Client: The target is a TetR family transcriptional regulator from Staphylococcus.

Target sequence: MDQTAFTDSRVTKTINRIHDGMVNLLKTKAYNDITVKDICEKSQISRTTFYTHYKTKDDFIYSYLNTLLKEAKKKFLKSETLTQAIFLKKVIYFWLSEGQLILMLLGDESAYKLHQVIKKSLQQRIEINVVPVLNTKMLTTKEKYFLLIFMSNAIIGVLQDWVKRGYKESPKEVAEIMNKIFENAFR

Starting minibinder: SEKDRQAREKMLELLPYILVALAHLPGNEDTRLLIRYLSDIFHGEEESPAEVLERSLREFDEYEGIDPDIRKWFRNVVRQLSEKVEEVNQ

Predicted complex (target, then binder):
């Protein structure tokens, strides 16, 4: 039996158990009230197992987010169609399914510190990967900074509201609405 | 030219989708190269839209060791942008 494959499977199972445990706990507890003990009990893992991989519950969230972004890259770069709401719908479905925990935390008012870290991460990705593609040569340094703050807060605010309303609009509806808003904003 | 300006406006229809994909990419050398070509495509003032798209695809294809997913994605982006340019010229 390949011990490397066995070890990878066990780590993957631990990650999935922690994820599912946290999703279940968030149904009845605010994030700040959730302890590592709570997570371990709900996930049916030992505290030793948890601390082997993560220093804090926040560390798990950051590691999980990084993993999601790697999976998102794989899925979104393989899309052969970039047209219209189809791609945006695929993006929204990914976050709704694979990123469920992240979305729930965005809608949890007690998770304020995580919101700031997630927003900062988004700001950095927009600054490095997005802003250079926008035609910002006519913008001053301050104007680029305001654009960065505007984009990051708008994205997070829309997601937070959508989550808090229980995902009232379908991913297709959200994609169509946001596409129409973007088309009008970039004219 | 007026057709070049209209082509650039038409290309902007794909920009939101391009930006969303870019926001999910890691900060590495392949991503930085990709960003440089996309910036040139959308910001370039010395070439027509058709010229910069053709040149960018040719040059990007010559780089070795690029993440195959990024290479395939860039080819698809250039193709779709070229289709937008052709809509103006018809």
């Amino acid at each position: 039996m390949d011990q490397t494959a066995f070890t990878d499977s066990r780590v993957t199972k631990t990650i999935n158990r922690i994820h599912d445990g946290m999703v279940n706990l968030l149904k009845t507890k605010a994030y700040n009230d959730i302890t590592v003990k709570d997570i371990c009990e709900k996930s049916q893992i030992s505290r030793t197992t948890f601390y082997t991989h993560y220093k804090t519950k926040d560390d798990f969230i950051y590691s999980y987010l990084n993993t999601l972004l790697k999976e998102a890259k794989k899925k979104f770069l393989k899309s052969e169609t970039l047209t219209q709401a189809i791609f945006l719908k695929k993006v929204i479905y990914f976050w709704l399914s694979e990123g469920q925990l992240i979305l729930m935390l965005l809608g949890d008012e007690s998770a304020y510190k995580l919101h700031q870290v997630i927003k900062k991460s988004l700001q950095q990705r927009i600054e490095i990967n997005v802003v250079p593609v926008l035609n910002t040569k006519m913008l001053t340094t301050k104007e680029k900074y305001f654009l960065l703050i505007f984009m990051s807060n708008a994205i997070i605010g829309v997601l937070q509201d959508w989550v808090k309303r229980g995902y009232k609009e379908s991913p297709k509806e959200v994609a169509e609405i946001m596409n129409k808003i973007f088309e009008n904003a970039f004219r | 030219s007026e057709k070049d300006r209209q082509a650039r406006e038409k290309m902007l229809e794909l920009l939101p989708y391009i930006l969303v994909a870019l926001a999910h990419l890691p900060g590495n050398e392949d991503t930085r190269l990709l960003i440089r070509y996309l910036s040139d495509i959308f910001h370039g003032e010395e070439e027509s839209p058709a010229e910069v798209l053709e040149r960018s695809l040719r040059e990007f294809d010559e780089y070795e060791g690029i993440d195959p997913d990024i290479r395939k994605w860039f080819r698809n982006v250039v193709r779709q942008l070229s289709e937008k340019v052709e809509e103006v010229n018809q």

Consultant: All structures and binding changes discussed here are computational predictions, not laboratory measurements.

Client: What does H to E at position 24 of the binder do?

Consultant: It is expected to reduce affinity sharply, so the starting design remains our reference. H24, in helix 1, rests against target A72, F76 and W95 and hydrogen-bonds to W95. The variant has no reliable pose, but a charged carboxylate probably suits this aromatic pocket poorly.

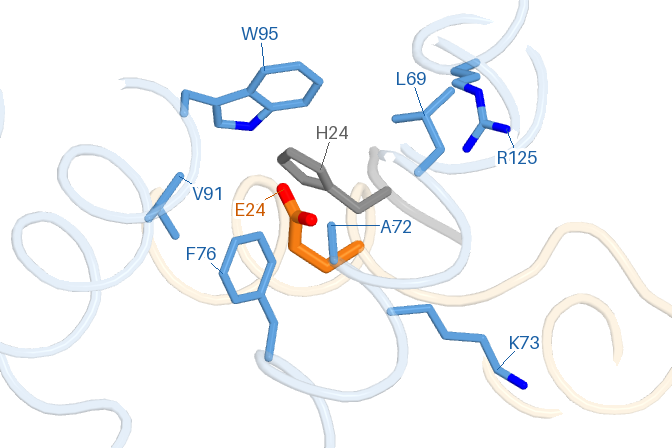
H to E at position 24, overlaid on the reference pose, with the old side chain gray, the new one orange and target residues, including F76 and W95, blue. In every panel, a dashed line is a polar contact in that particular model; some don't hold up in repeat predictions, and the text doesn't count them.

Client: How about L to I at position 19 with I to K at position 35?

Consultant: Expected affinity falls steeply. In the reference, L19 touches target V130, V133 and L134, while I35 in helix 2 meets target N129, P132 and V133. The variant cannot be placed confidently; altered branching or added charge could disturb this largely nonpolar patch.

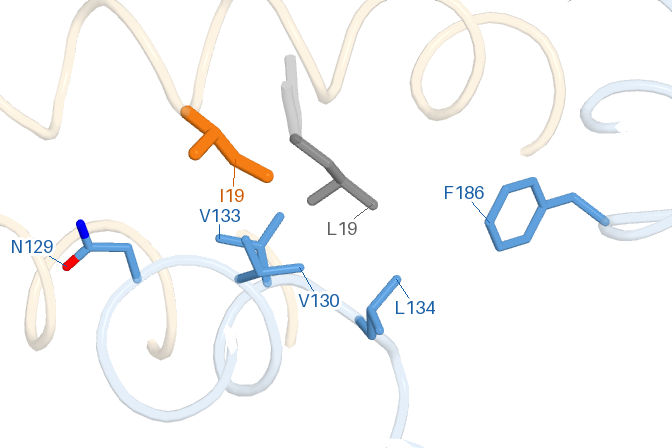
L to I at position 19, overlaid on the reference pose near target V130, V133 and L134.

Client: And V to I at position 20 with G to P at position 27?

Consultant: This pair is expected to enhance affinity, and the variant becomes the reference. I20 keeps valine's contacts with target F87, L88 and V91, while P27 reaches target I128, where glycine had no steady partner. Fuller packing or a stiffer loop may help, though neither mutation is isolated.

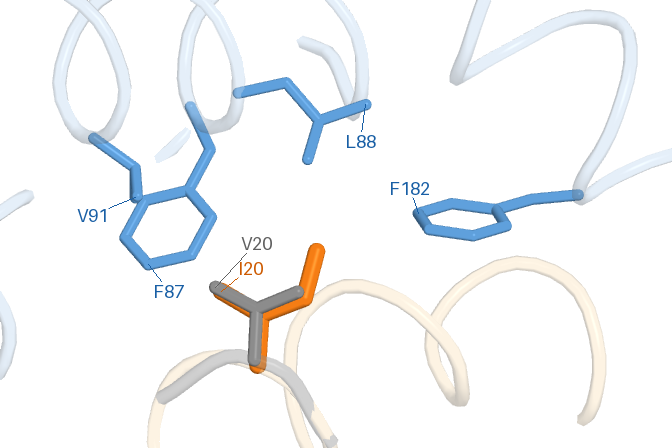
V to I at position 20, beside target F87, L88 and V91.

Client: What about L to R at position 19?

Consultant: A large reduction in affinity is expected, and the binding pose becomes uncertain. Leucine lies against target V130, V133 and L134, whose hydrocarbon side chains presumably cannot compensate arginine for losing its surrounding water.

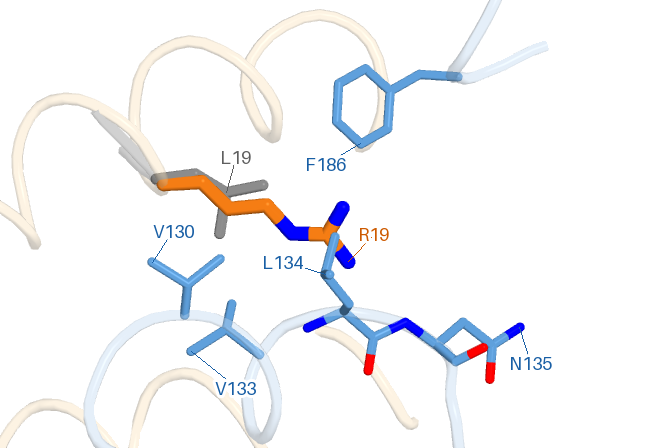
L to R at position 19, overlaid on the reference pose near target V130, V133 and L134.

Client: P to T at position 16, together with P to Y at position 26?

Consultant: These are expected to reduce affinity greatly. P16 only grazes target F182, and P26 brushes target K73, R125 and N129. Such light contacts do not explain the loss, and the variant lacks a dependable pose. Added polarity at 16 or a changed loop shape at 26 may be involved.

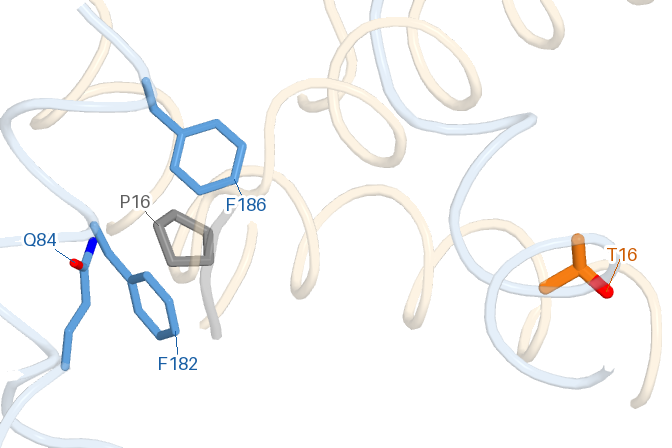
P to T at position 16, overlaid on the reference pose near target Q84, F182 and F186.

Client: What happens with Y to N at position 17?

Consultant: Predicted affinity drops markedly, with no trustworthy pose. Y17 in helix 1 leans on target F87, and small, polar asparagine probably cannot replace the ring's broad surface.

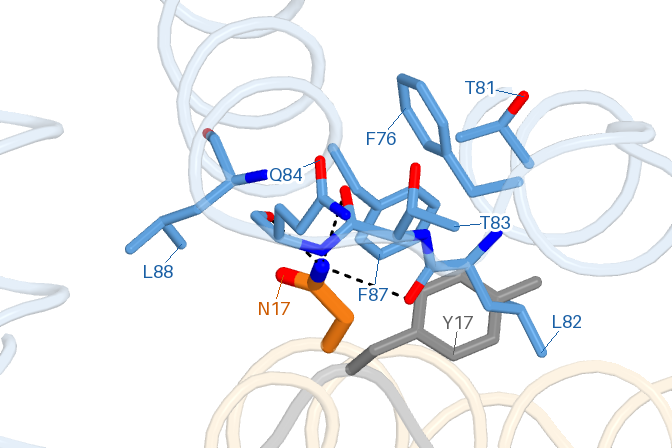
Y to N at position 17, with target L82, Q84 and F87.

Client: And I to V at position 35?

Consultant: It is expected to enhance affinity substantially and joins the reference. Valine keeps target N129 and P132 but gives up V133, while binder T31 gains contact with target N129. Removing one carbon may let helix 2 settle more comfortably.

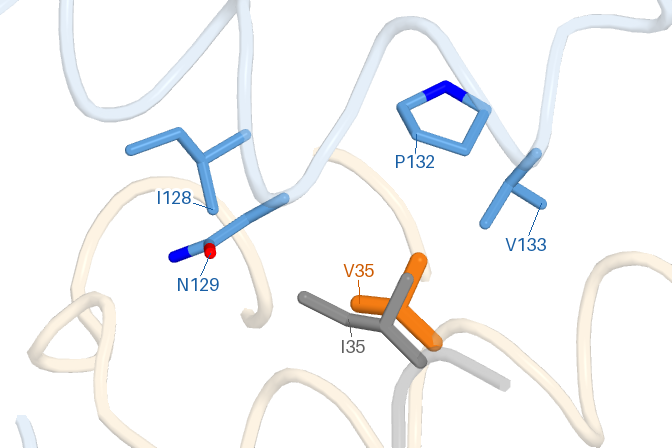
I to V at position 35, beside target N129, P132 and V133.

Client: How does H to N at position 43 fare?

Consultant: Expected affinity is about the same, so H43 stays. Histidine hydrogen-bonds to the target backbone at V133 and N135. Asparagine packs less but keeps those bonds and adds others to target P132 and K137, perhaps an even trade.

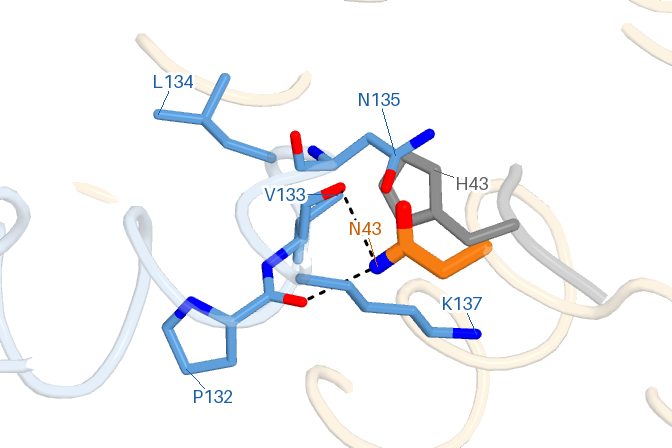
H to N at position 43, with target P132, V133, N135 and K137.

Client: What about P to V at position 16?

Consultant: Affinity is expected to hold steady, and proline is retained. Valine preserves contact with target Q84 and F182, reaches F186 and makes a backbone hydrogen bond to Q84. Extra contacts alone need not improve a prediction.

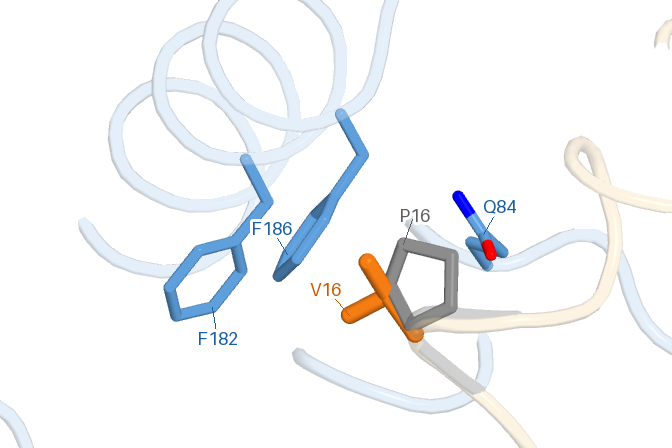
P to V at position 16, beside target Q84, F182 and F186.

Client: P to N at position 16, plus H to Y at position 43?

Consultant: The combination is expected to reduce affinity severely, leaving no credible pose. Asparagine may be too polar beside target F182, or tyrosine too bulky where histidine bonds to the target backbone. Either could be responsible.

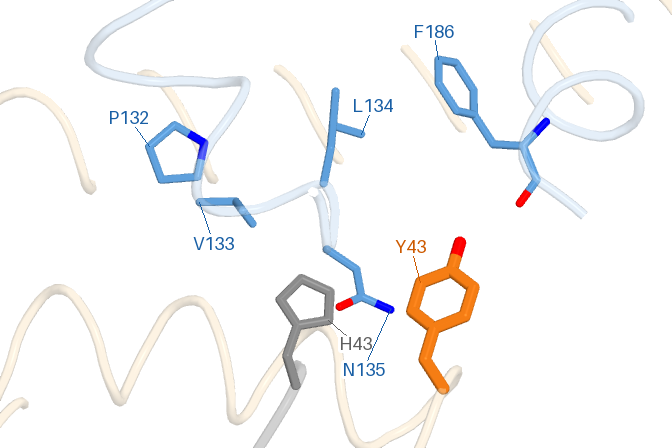
H to Y at position 43, overlaid on the reference pose near target V133, L134 and N135.

Client: How about L to Y at position 25 with S to M at position 39?

Consultant: A much lower affinity is expected. Y25 keeps the loop leucine's contacts with target K73 and L77 and its backbone bonds to target R125 and N129. M39 touches target P132 but loses serine's hydrogen bond to that residue's backbone. The lost bond or the added bulk at either site may be the cost.

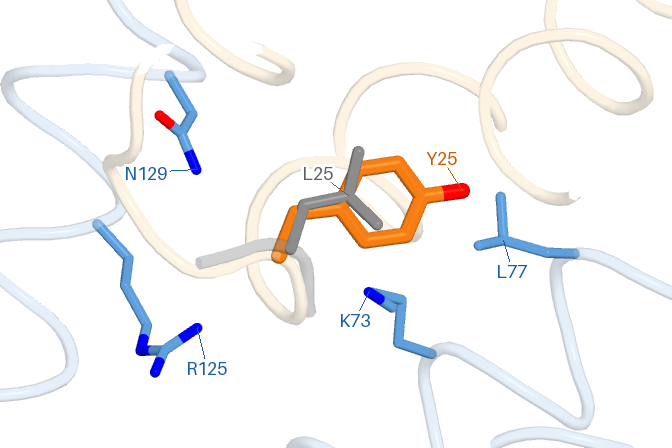
L to Y at position 25, among target K73, L77, R125 and N129.

Client: And E to Q at position 13 with D to E at position 69?

Consultant: No real change in affinity is expected, and neither is kept. Q13 loses a backbone hydrogen bond to target Q84. In helix 4, E69 exchanges contact with target L77 for K74 and a salt bridge to K73. These shifts may cancel or simply matter little.

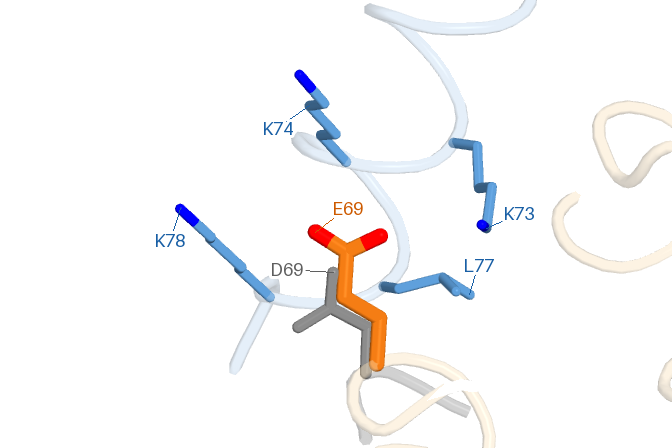
D to E at position 69, near target K73, K74 and L77.

Client: What does P to W at position 27 do?

Consultant: It is expected to reduce affinity strongly. Tryptophan still touches target I128, but contacts rearrange elsewhere: some appear, while binder A21 loses target F87 and binder T31 loses target N129. The large ring, or the loss of proline's rigidity, may shift how the binder sits.

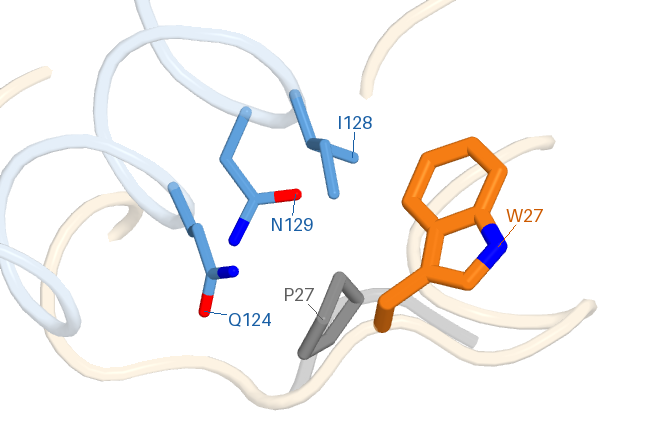
P to W at position 27, beside target Q124, I128 and N129.

Client: A to V at position 21?

Consultant: Enhanced affinity is expected, making this variant the reference. Both side chains touch target F87 from helix 1, and valine plausibly covers more of the ring. The gain comes despite binder E13 losing its backbone bond to target Q84.

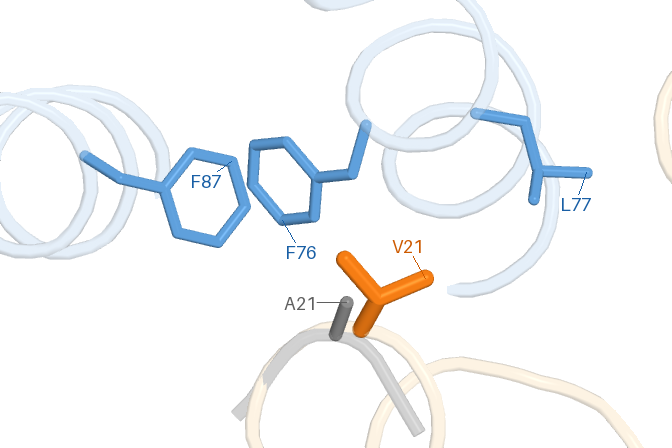
A to V at position 21, with target F76, L77 and F87.

Client: What about H to N at position 43 on this reference?

Consultant: Predicted affinity is again essentially unchanged, so histidine remains. Asparagine gives up packing against target V133, L134 and N135 but adds hydrogen bonds to P132 and K137. Either residue seems able to serve this stretch of backbone.

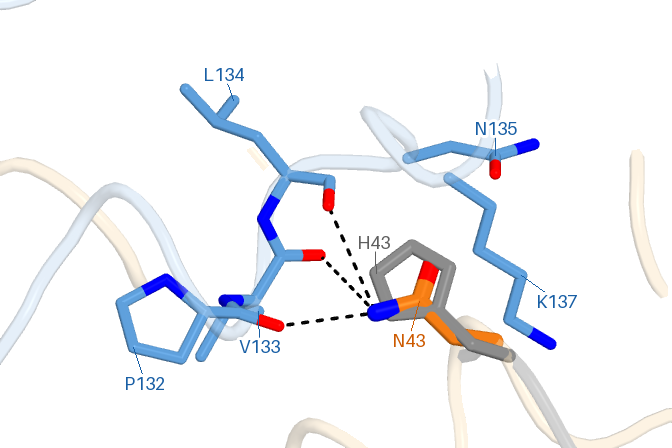
H to N at position 43, near target P132, V133, L134 and K137.

Client: And E to A at position 45?

Consultant: This is expected to leave affinity much as it is, and E45 stays. Alanine removes a salt bridge from a binder loop to target K137. Water probably competes for those charges, making the pairing worth little.

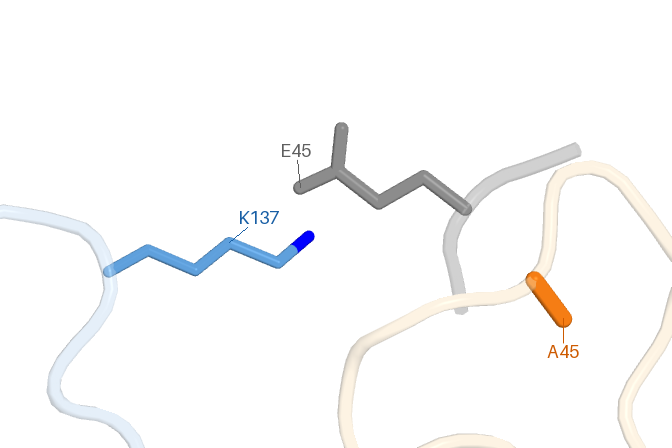
E to A at position 45, beside target K137.

Client: Y to L at position 17 with L to S at position 25?

Consultant: These are expected to reduce affinity drastically, and no pose is convincing. Leucine removes the ring beside target F87, while serine shortens the side chain that meets target K73 and L77. Lost packing at either site is a plausible cause.

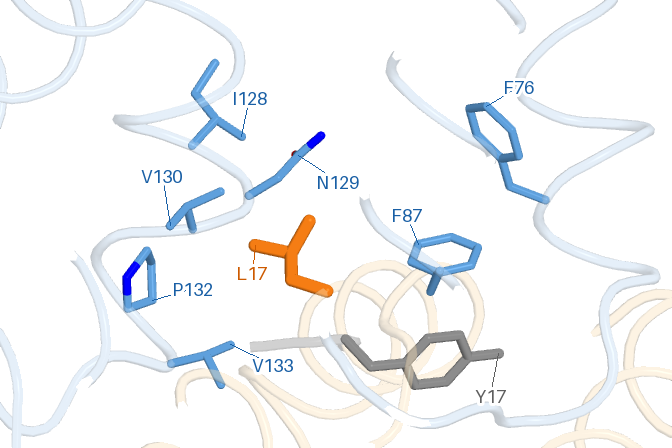
Y to L at position 17, overlaid on the reference pose near target F76 and F87.

Client: What if R to A at position 32 accompanies E to A at position 45?

Consultant: Expected affinity stays level, and the reference stands. Helix 2 loses R32's contact with target I128, and the bridge to target K137 goes too, suggesting that both are peripheral.

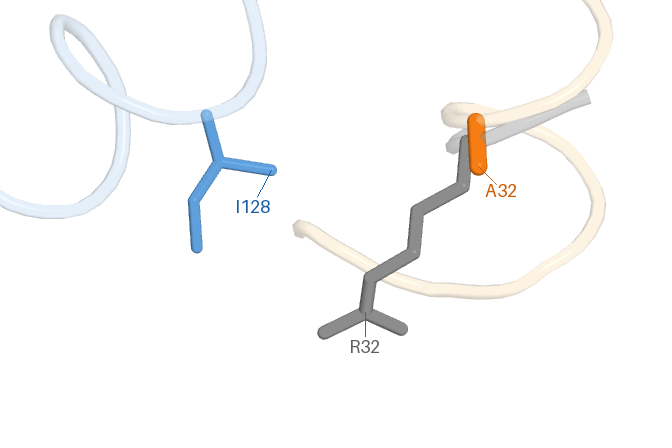
R to A at position 32, beside target I128.

Client: What is the best design overall?

Consultant: It combines V to I at position 20, A to V at position 21, G to P at position 27 and I to V at position 35, which together are expected to enhance affinity greatly over the start.

Final sequence: SEKDRQAREKMLELLPYILIVLAHLPPNEDTRLLVRYLSDIFHGEEESPAEVLERSLREFDEYEGIDPDIRKWFRNVVRQLSEKVEEVNQ

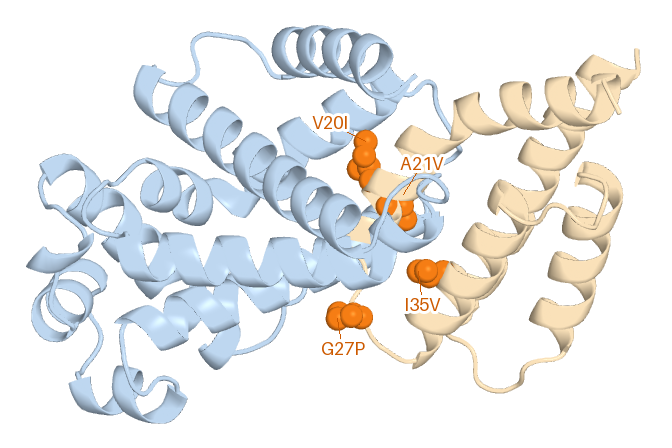
The final complex, with the target pale blue, the binder pale orange and the side chains that differ from the start as orange spheres.

Client: What does this target want from a binder?

Consultant: The predictions favor a closely fitted, largely nonpolar helix 1: Y17, I20 and V21 around target F87, and L19 against target V130, V133 and L134. They also favor histidine at position 24 beside target W95, proline at 27 and compact valine at 35. Position 43 accepts histidine or asparagine to bond with the target backbone. Keeping binder L25, P26 and S39 looks prudent, although that evidence comes only from paired mutations.

The predictions argue against charge at binder positions 19 and 24, a small polar residue at 17 and a bulky ring at 27. Adding or removing outlying salt bridges makes little predicted difference.